# Designing a minibinder for a Bicyclus anynana metalloendopeptidase

The target is a metalloendopeptidase from Bicyclus anynana.

Target sequence: GRPTGCYAHVGFSNNRGVHTLNLARPGCMHNMIIIHELLHNLGFFHMQSAYERYNYVRINWANIRQGSAHNFYRMQRSQVNLLGLPYEYQSCMHYSTHAFSINGQPTIVATRSFSGTMGHMVYVTHWDWVRLRRHYNCPGAWNERDMQELKEEVERTRPLMYSSLPQTEAVDKEIESTL

Starting binder sequence: SFMSEVRELLEELLEIVENSDNEEVRSYKNALLQIRFFMKMLNKERAFKIIEKYLLFIKKQIEQILKEEEEANQ

Every structure and binding effect described here comes from computer prediction, and none has been measured.

## L to Y at position 42

The binder's L42, in helix 2, rests against the target's L42, L132 and R133. Would you expect tyrosine here to damage binding?

Result: It does; predicted binding suffers badly, and the starting design remains the template, the best design so far. The variant cannot be placed on the target with confidence, so there are no new contacts to read. The long, hydroxyl-tipped ring probably fits poorly in a largely hydrophobic spot that suits leucine.

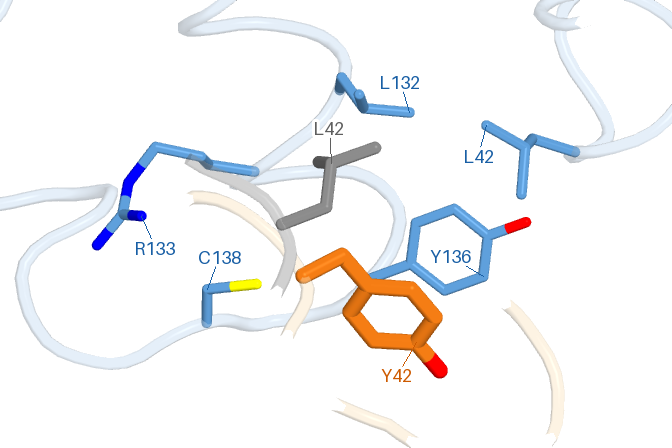
L to Y at binder position 42, with the old side chain in gray, the new one in orange, and target L42, L132, R133, Y136 and C138 in blue. The close-ups each come from a single predicted structure, whose polar contacts are dashed; the text goes by what most predictions agree on, which may be fewer bonds.

## Q to N at position 34

Q34, in the binder's helix 2, touches target I35, M161 and Y162 and hydrogen-bonds to Y162. How would you tag the asparagine variant: better, worse or tie?

Result: Better, by prediction, and it becomes the template. N34 keeps the bond to Y162 and takes over a hydrogen bond to the target's M161 backbone from binder N30. Binder L33 also comes against M161. The shorter amide may settle this patch, though the rearrangement is too subtle to give a firm reason.

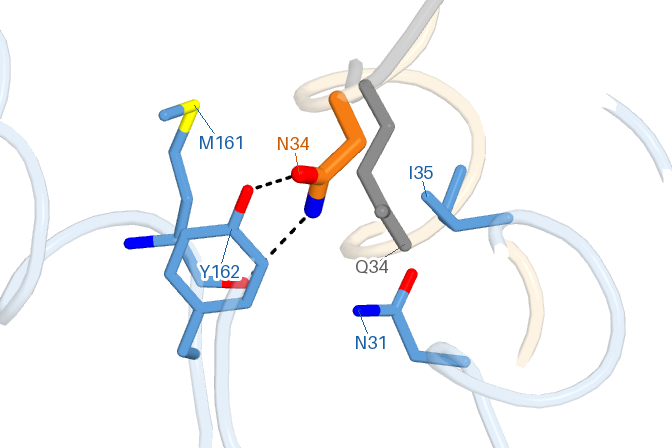
Q to N at binder position 34, beside target N31, I35, M161 and Y162.

## A to M at position 47

A47, in the binder's helix 3, lies against target Y136. Does methionine weaken binding?

Result: Yes, it is predicted to, and the template stays. M47 reaches target L42 as well as Y136, but binder R46 loses Y136 and binder I50 loses target N41. The longer side chain seems to gain its contact by pushing its neighbors off theirs.

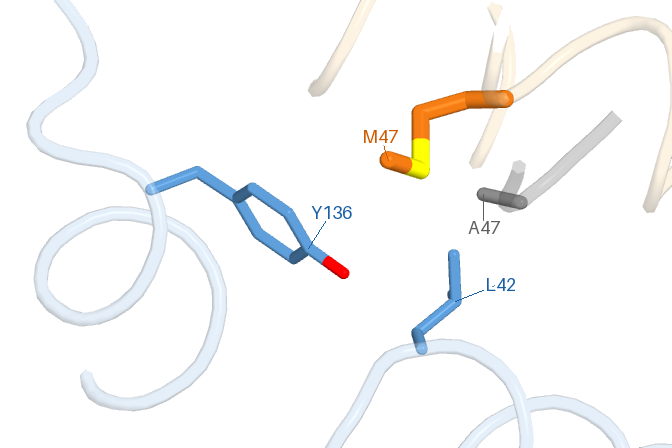
A to M at binder position 47, beside target L42 and Y136.

## L to N at position 33

L33, in the binder's helix 2, leans on target M161. Is binding preserved with asparagine?

Result: Yes, modelled binding is essentially preserved. As with any tie, the template is unchanged. N33 only grazes M161, which suggests that the leucine's hydrophobic contact contributes little.

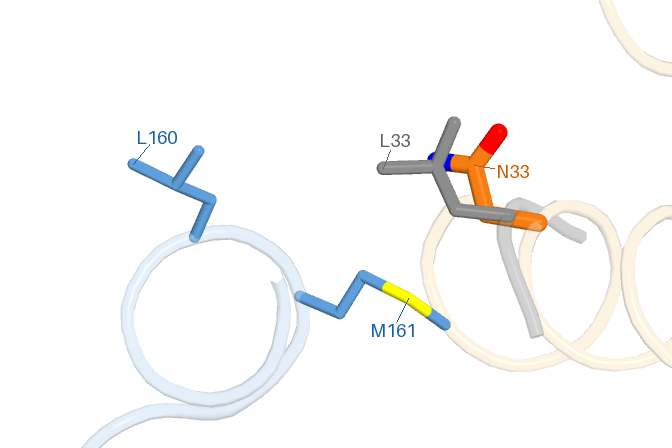
L to N at binder position 33, beside target L160 and M161.

## F to H at position 37

F37, in the binder's helix 2, spreads across target W129, E153, V154 and M161. Do you judge that histidine damages binding?

Result: It does; computed binding suffers, and the mutation is dropped. H37 keeps only W129, while binder E24 loses its packing with target R25 and binder L42 loses target Y136. Histidine's polar ring is probably a poor match for this mostly nonpolar surface.

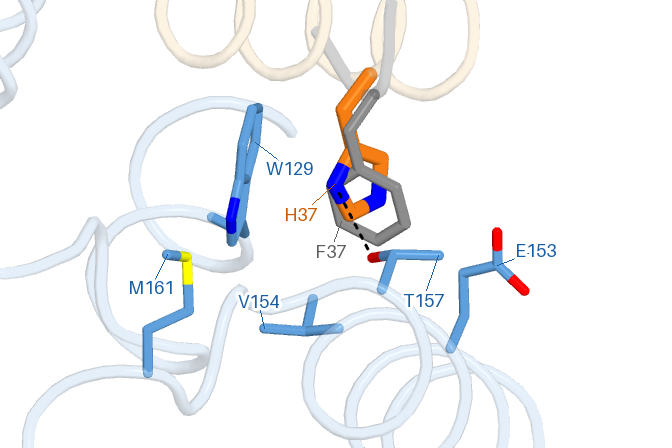
F to H at binder position 37, beside target W129, E153, V154, T157 and M161.

## F to L at position 57

F57, in the binder's helix 3, just brushes target L23. Is the leucine variant better, worse or a tie?

Result: A predicted tie, so F57 stays. L57 has no lasting contact with the target, and binder E24 no longer lies against target R25. The ring apparently had little to contribute.

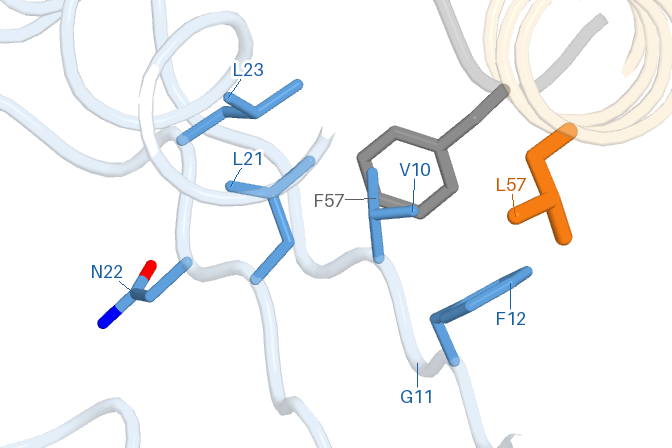
F to L at binder position 57, near target F12, L21, N22 and L23.

## F to Q at position 57

The same binder phenylalanine, with its faint contact to target L23, now becomes polar glutamine. Does that weaken binding?

Result: No, predicted binding looks unaffected, and the template stands. Q57 skims target T20 and L21, and binder M41 loses target L150. A position that accepts both greasy and polar side chains is likely peripheral.

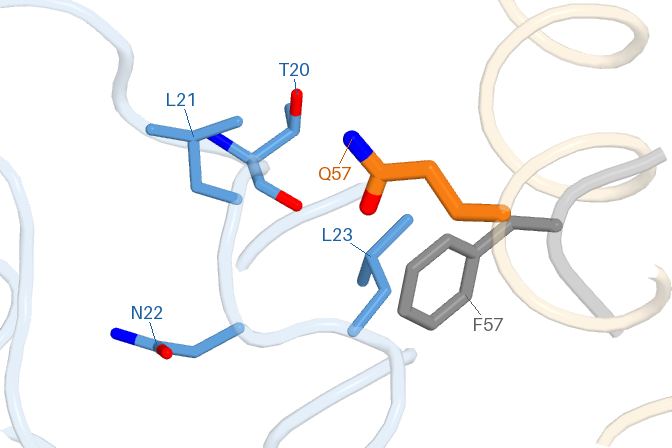
F to Q at binder position 57, near target T20, L21, N22 and L23.

## M to W at position 41

M41, in the binder's helix 2, touches target W129, R133 and L150, and its backbone hydrogen-bonds to R133. Is binding preserved with tryptophan?

Result: Yes, it is expected to be about the same, and M41 is retained. W41 keeps the backbone bond and the contacts with R133 and L150, while trading W129 for E149 and E153. Binder F37 gains target L150. There seems to be room for a large ring here, but no reward for it.

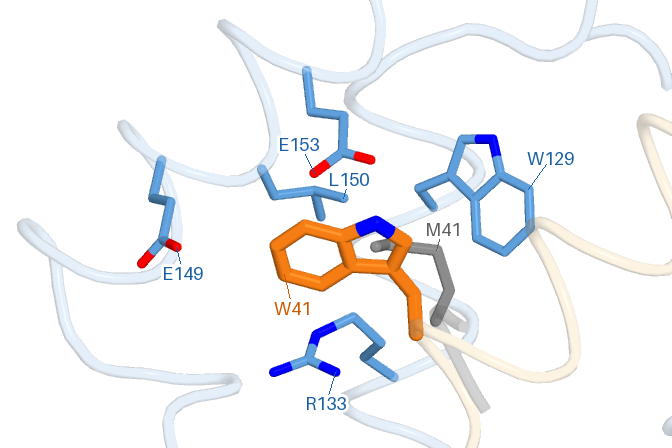
M to W at binder position 41, beside target W129, R133, E149, L150 and E153.

## A to V at position 31 and F to A at position 38

Both mutations lie in the binder's helix 2. A31 makes a backbone hydrogen bond to target N31, and F38 nestles among target I35, L38, L39, L42, W129 and L132. Would the pair damage binding?

Result: It doesn't; predicted binding improves, and both mutations enter the template. V31 meets target N31, I34 and I35, while A38 keeps only W129. Elsewhere, binder F37 gains target L150, F57 gains target A8, and E24 loses its packing with target R25. Valine's added hydrophobic surface is a plausible benefit, but this variant alone cannot divide the credit.

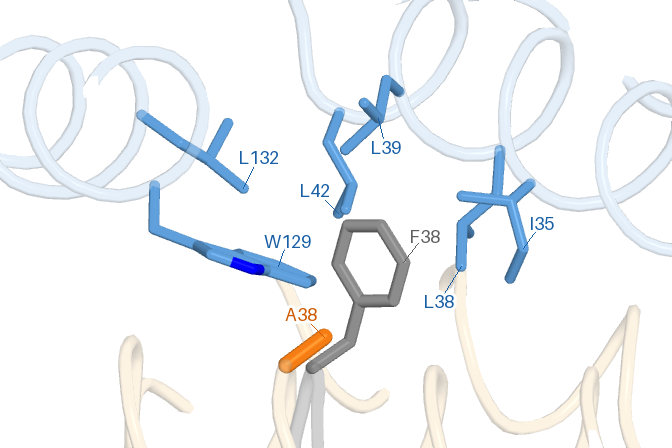
F to A at binder position 38, beside target I35, L38, L39, L42, W129 and L132.

## Y to F at position 54

Y54, in the binder's helix 3, touches target L21, I34, E37, L38 and N41. It hydrogen-bonds to N41 and to the backbone of E37 and L38. With its hydroxyl removed, is the variant better, worse or a tie?

Result: Better in the prediction, and F54 joins the template. The ring still lies against I34, E37, L38 and N41, but the hydrogen bonds and the L21 contact are gone, as is binder F57's contact with target A8. The contacts alone don't explain the gain. Burying a hydroxyl means stripping away its water, and those bonds may not have repaid the cost.

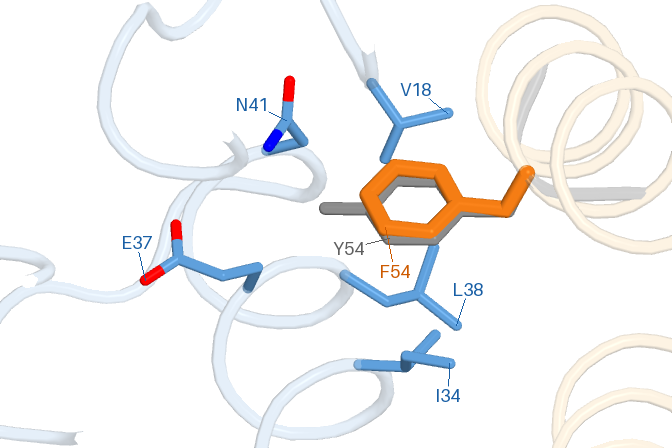
Y to F at binder position 54, with the old binder laid onto the new pose, beside target V18, I34, E37, L38 and N41.

## N to Q at position 30

N30, in the binder's helix 2, sits against target M161 and Y162. Does the longer glutamine weaken binding?

Result: No, modelled binding looks unaffected, and N30 stays. Q30 also reaches target N31, to which binder V31 gains a backbone hydrogen bond. Either amide appears to serve here.

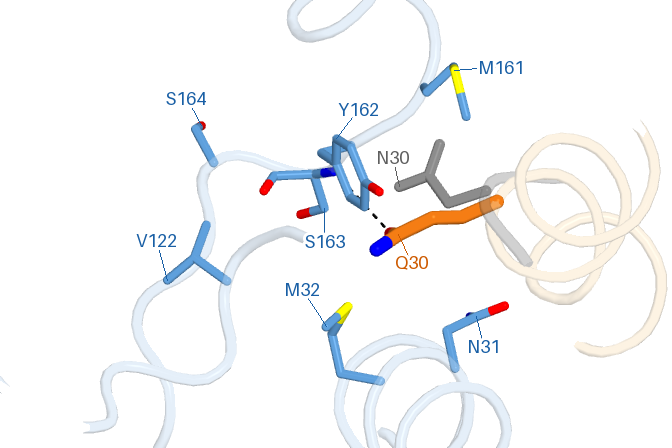
N to Q at binder position 30, beside target N31, M161, Y162 and S163.

## N to Q at position 30 and A to F at position 38

In the template, binder N30 touches target M161 and Y162, and binder A38 touches only target W129. Is binding preserved when glutamine is paired with the original phenylalanine?

Result: Yes, predicted binding is essentially preserved, and neither mutation is kept. Q30 adds a hydrogen bond to the target's Y162 backbone, and F38 refills its hydrophobic pocket. Binder S27 loses its backbone bond to target N31, and F37 loses target L150. The gains and losses may offset each other.

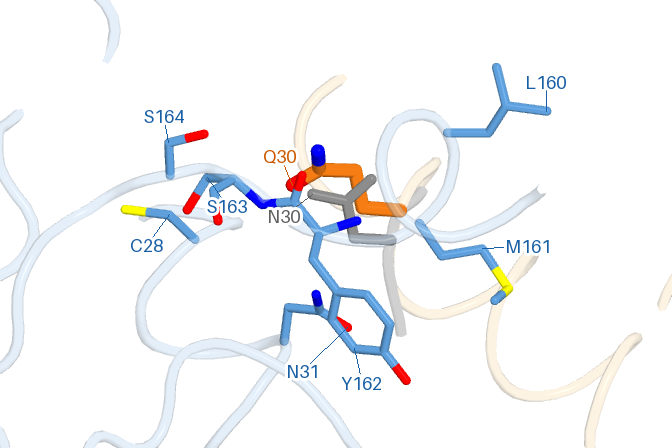
N to Q at binder position 30, beside target N31, L160, M161, Y162 and S163.

## A to F at position 38

Now binder A38, with its contact to target W129, is changed by itself. Would you expect phenylalanine to damage binding?

Result: It doesn't; computed binding is stable, and A38 remains. F38 recovers target I35, L38, L39, L42 and L132 alongside W129, while binder F37 loses target L150. All that extra packing brings no clear benefit. Since the two residues tie here, the earlier gain from the paired mutations probably came from V31.

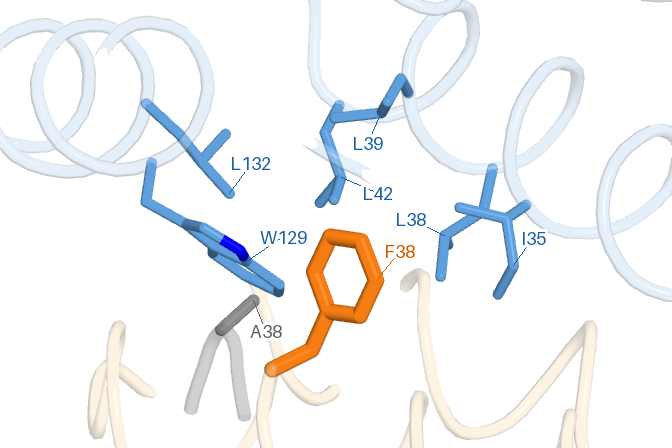
A to F at binder position 38, beside target I35, L38, L39, L42, W129 and L132.

## F to L at position 37

Binder F37 now covers target W129, L150, E153, V154 and M161. Which tag fits the leucine variant: better, worse or tie?

Result: A tie, as modelled, so F37 stays. L37 keeps only W129, and binder I65 gains target R25. Histidine shrank to the same contact and fared worse, albeit in an earlier template. Nonpolar character therefore seems to matter more here than reach.

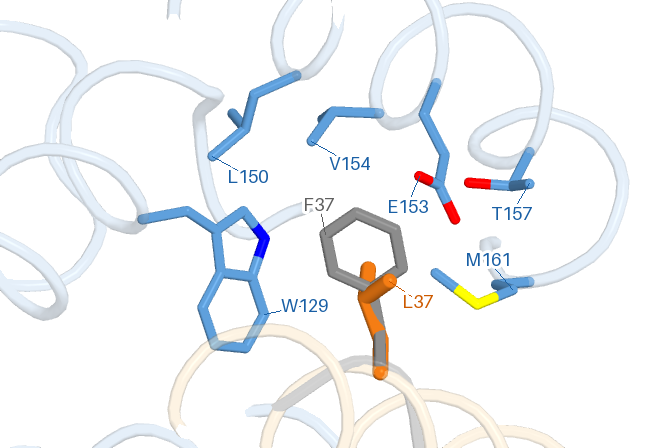
F to L at binder position 37, beside target W129, L150, E153, V154, T157 and M161.

## N to Q at position 30 and I to A at position 65

Binder N30 touches target M161 and Y162, while I65, in helix 3, has no consistent contact with the target. Do glutamine at 30 and alanine at 65 weaken binding?

Result: No, binding is predicted to be much the same, and the template holds. Q30 adds target N31 and hydrogen-bonds to the backbone of Y162 and S163, and binder V31 gains a backbone bond to target N31. A65 stays clear of the target. Glutamine also tied alone, so I65 is probably dispensable for binding.

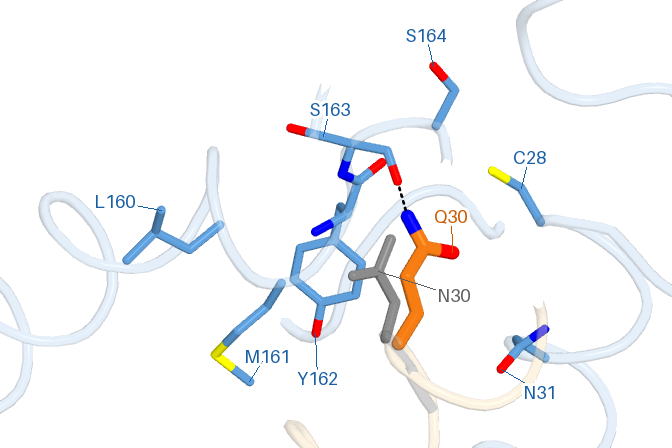
N to Q at binder position 30, beside target N31, M161, Y162, S163 and S164.

## N to Q at position 34

Binder N34 touches target I35, M161 and Y162 and hydrogen-bonds to Y162. Is binding preserved on returning to the original glutamine?

Result: Yes, essentially preserved in the prediction, and N34 stays. Q34 keeps I35 and M161 but loses Y162, hydrogen bond included. Asparagine's earlier advantage seems to depend on its surroundings, which have since changed at binder positions 31, 38 and 54.

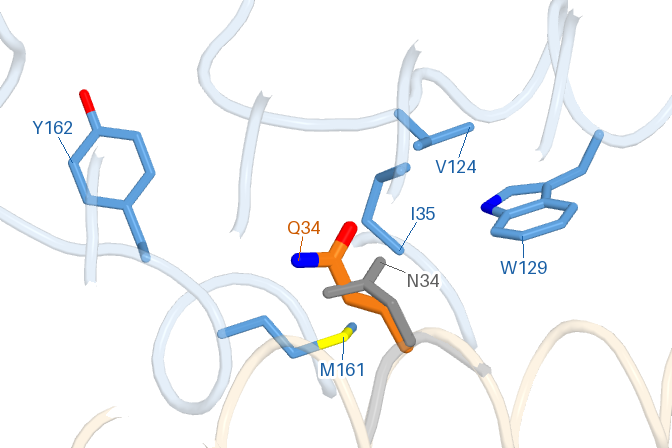
N to Q at binder position 34, beside target I35, V124, W129, M161 and Y162.

## F to L at position 57

In this template, binder F57 makes only glancing contact with target L21. Does leucine damage binding in this setting?

Result: It doesn't; predicted binding is stable, and F57 is retained. L57 brushes target L23 instead, which again points to a position on the fringe of the interface.

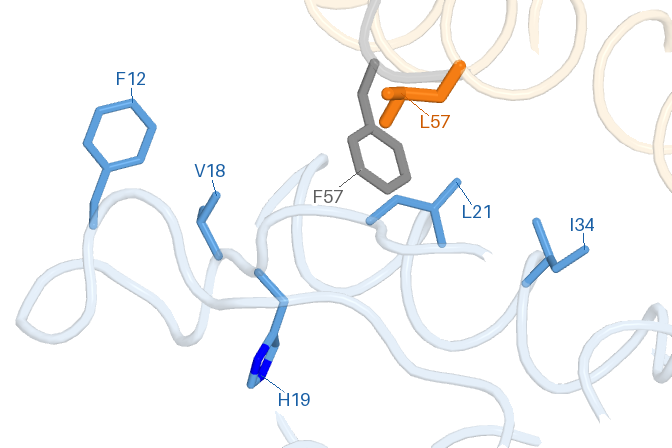
F to L at binder position 57, near target F12, V18, H19, L21 and I34.

## The overall best design

The best design carries A to V at position 31, Q to N at position 34, F to A at position 38 and Y to F at position 54. It is predicted to bind far better than the starting design, and its interface is modelled with confidence.

Final binder sequence: SFMSEVRELLEELLEIVENSDNEEVRSYKNVLLNIRFAMKMLNKERAFKIIEKFLLFIKKQIEQILKEEEEANQ

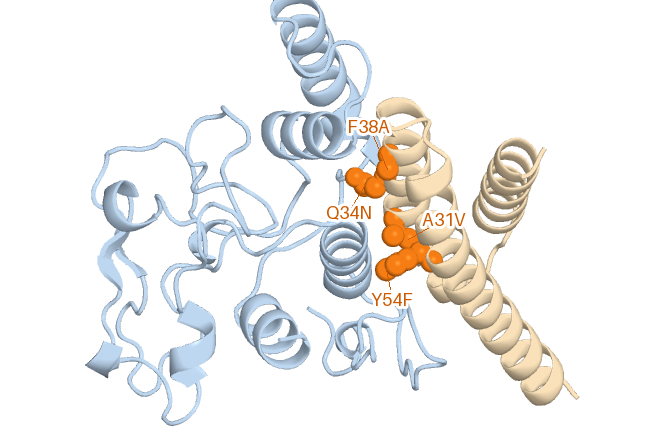
The whole final complex, with the target in pale blue, the binder in pale orange and the side chains that differ from the start as orange spheres.

## What this target wants from a binder

The predictions favor a largely hydrophobic face built from binder helices 2 and 3. On helix 2, they favor valine at 31 against target I34 and I35, a nonpolar residue at 37 against target W129, and leucine at 42 against target L42, L132 and R133. On helix 3, they favor a small residue at 47 beside target Y136, and phenylalanine at 54 against target I34, E37, L38 and N41.

An amide suits binder position 34, near target M161 and Y162, with asparagine ahead in one setting and level in another. Binder K40's salt bridge to target E153 and I50's contacts with target N41 and L42 persist in the best design, though neither position is mutated.

Binder positions 30, 33, 38, 41, 57 and 65 tolerate the substitutions tried, and extra contacts or hydrogen bonds there bring no clear predicted gain. The predictions argue against tyrosine at 42 most strongly, and also against histidine at 37, methionine at 47 and keeping the hydroxyl at 54.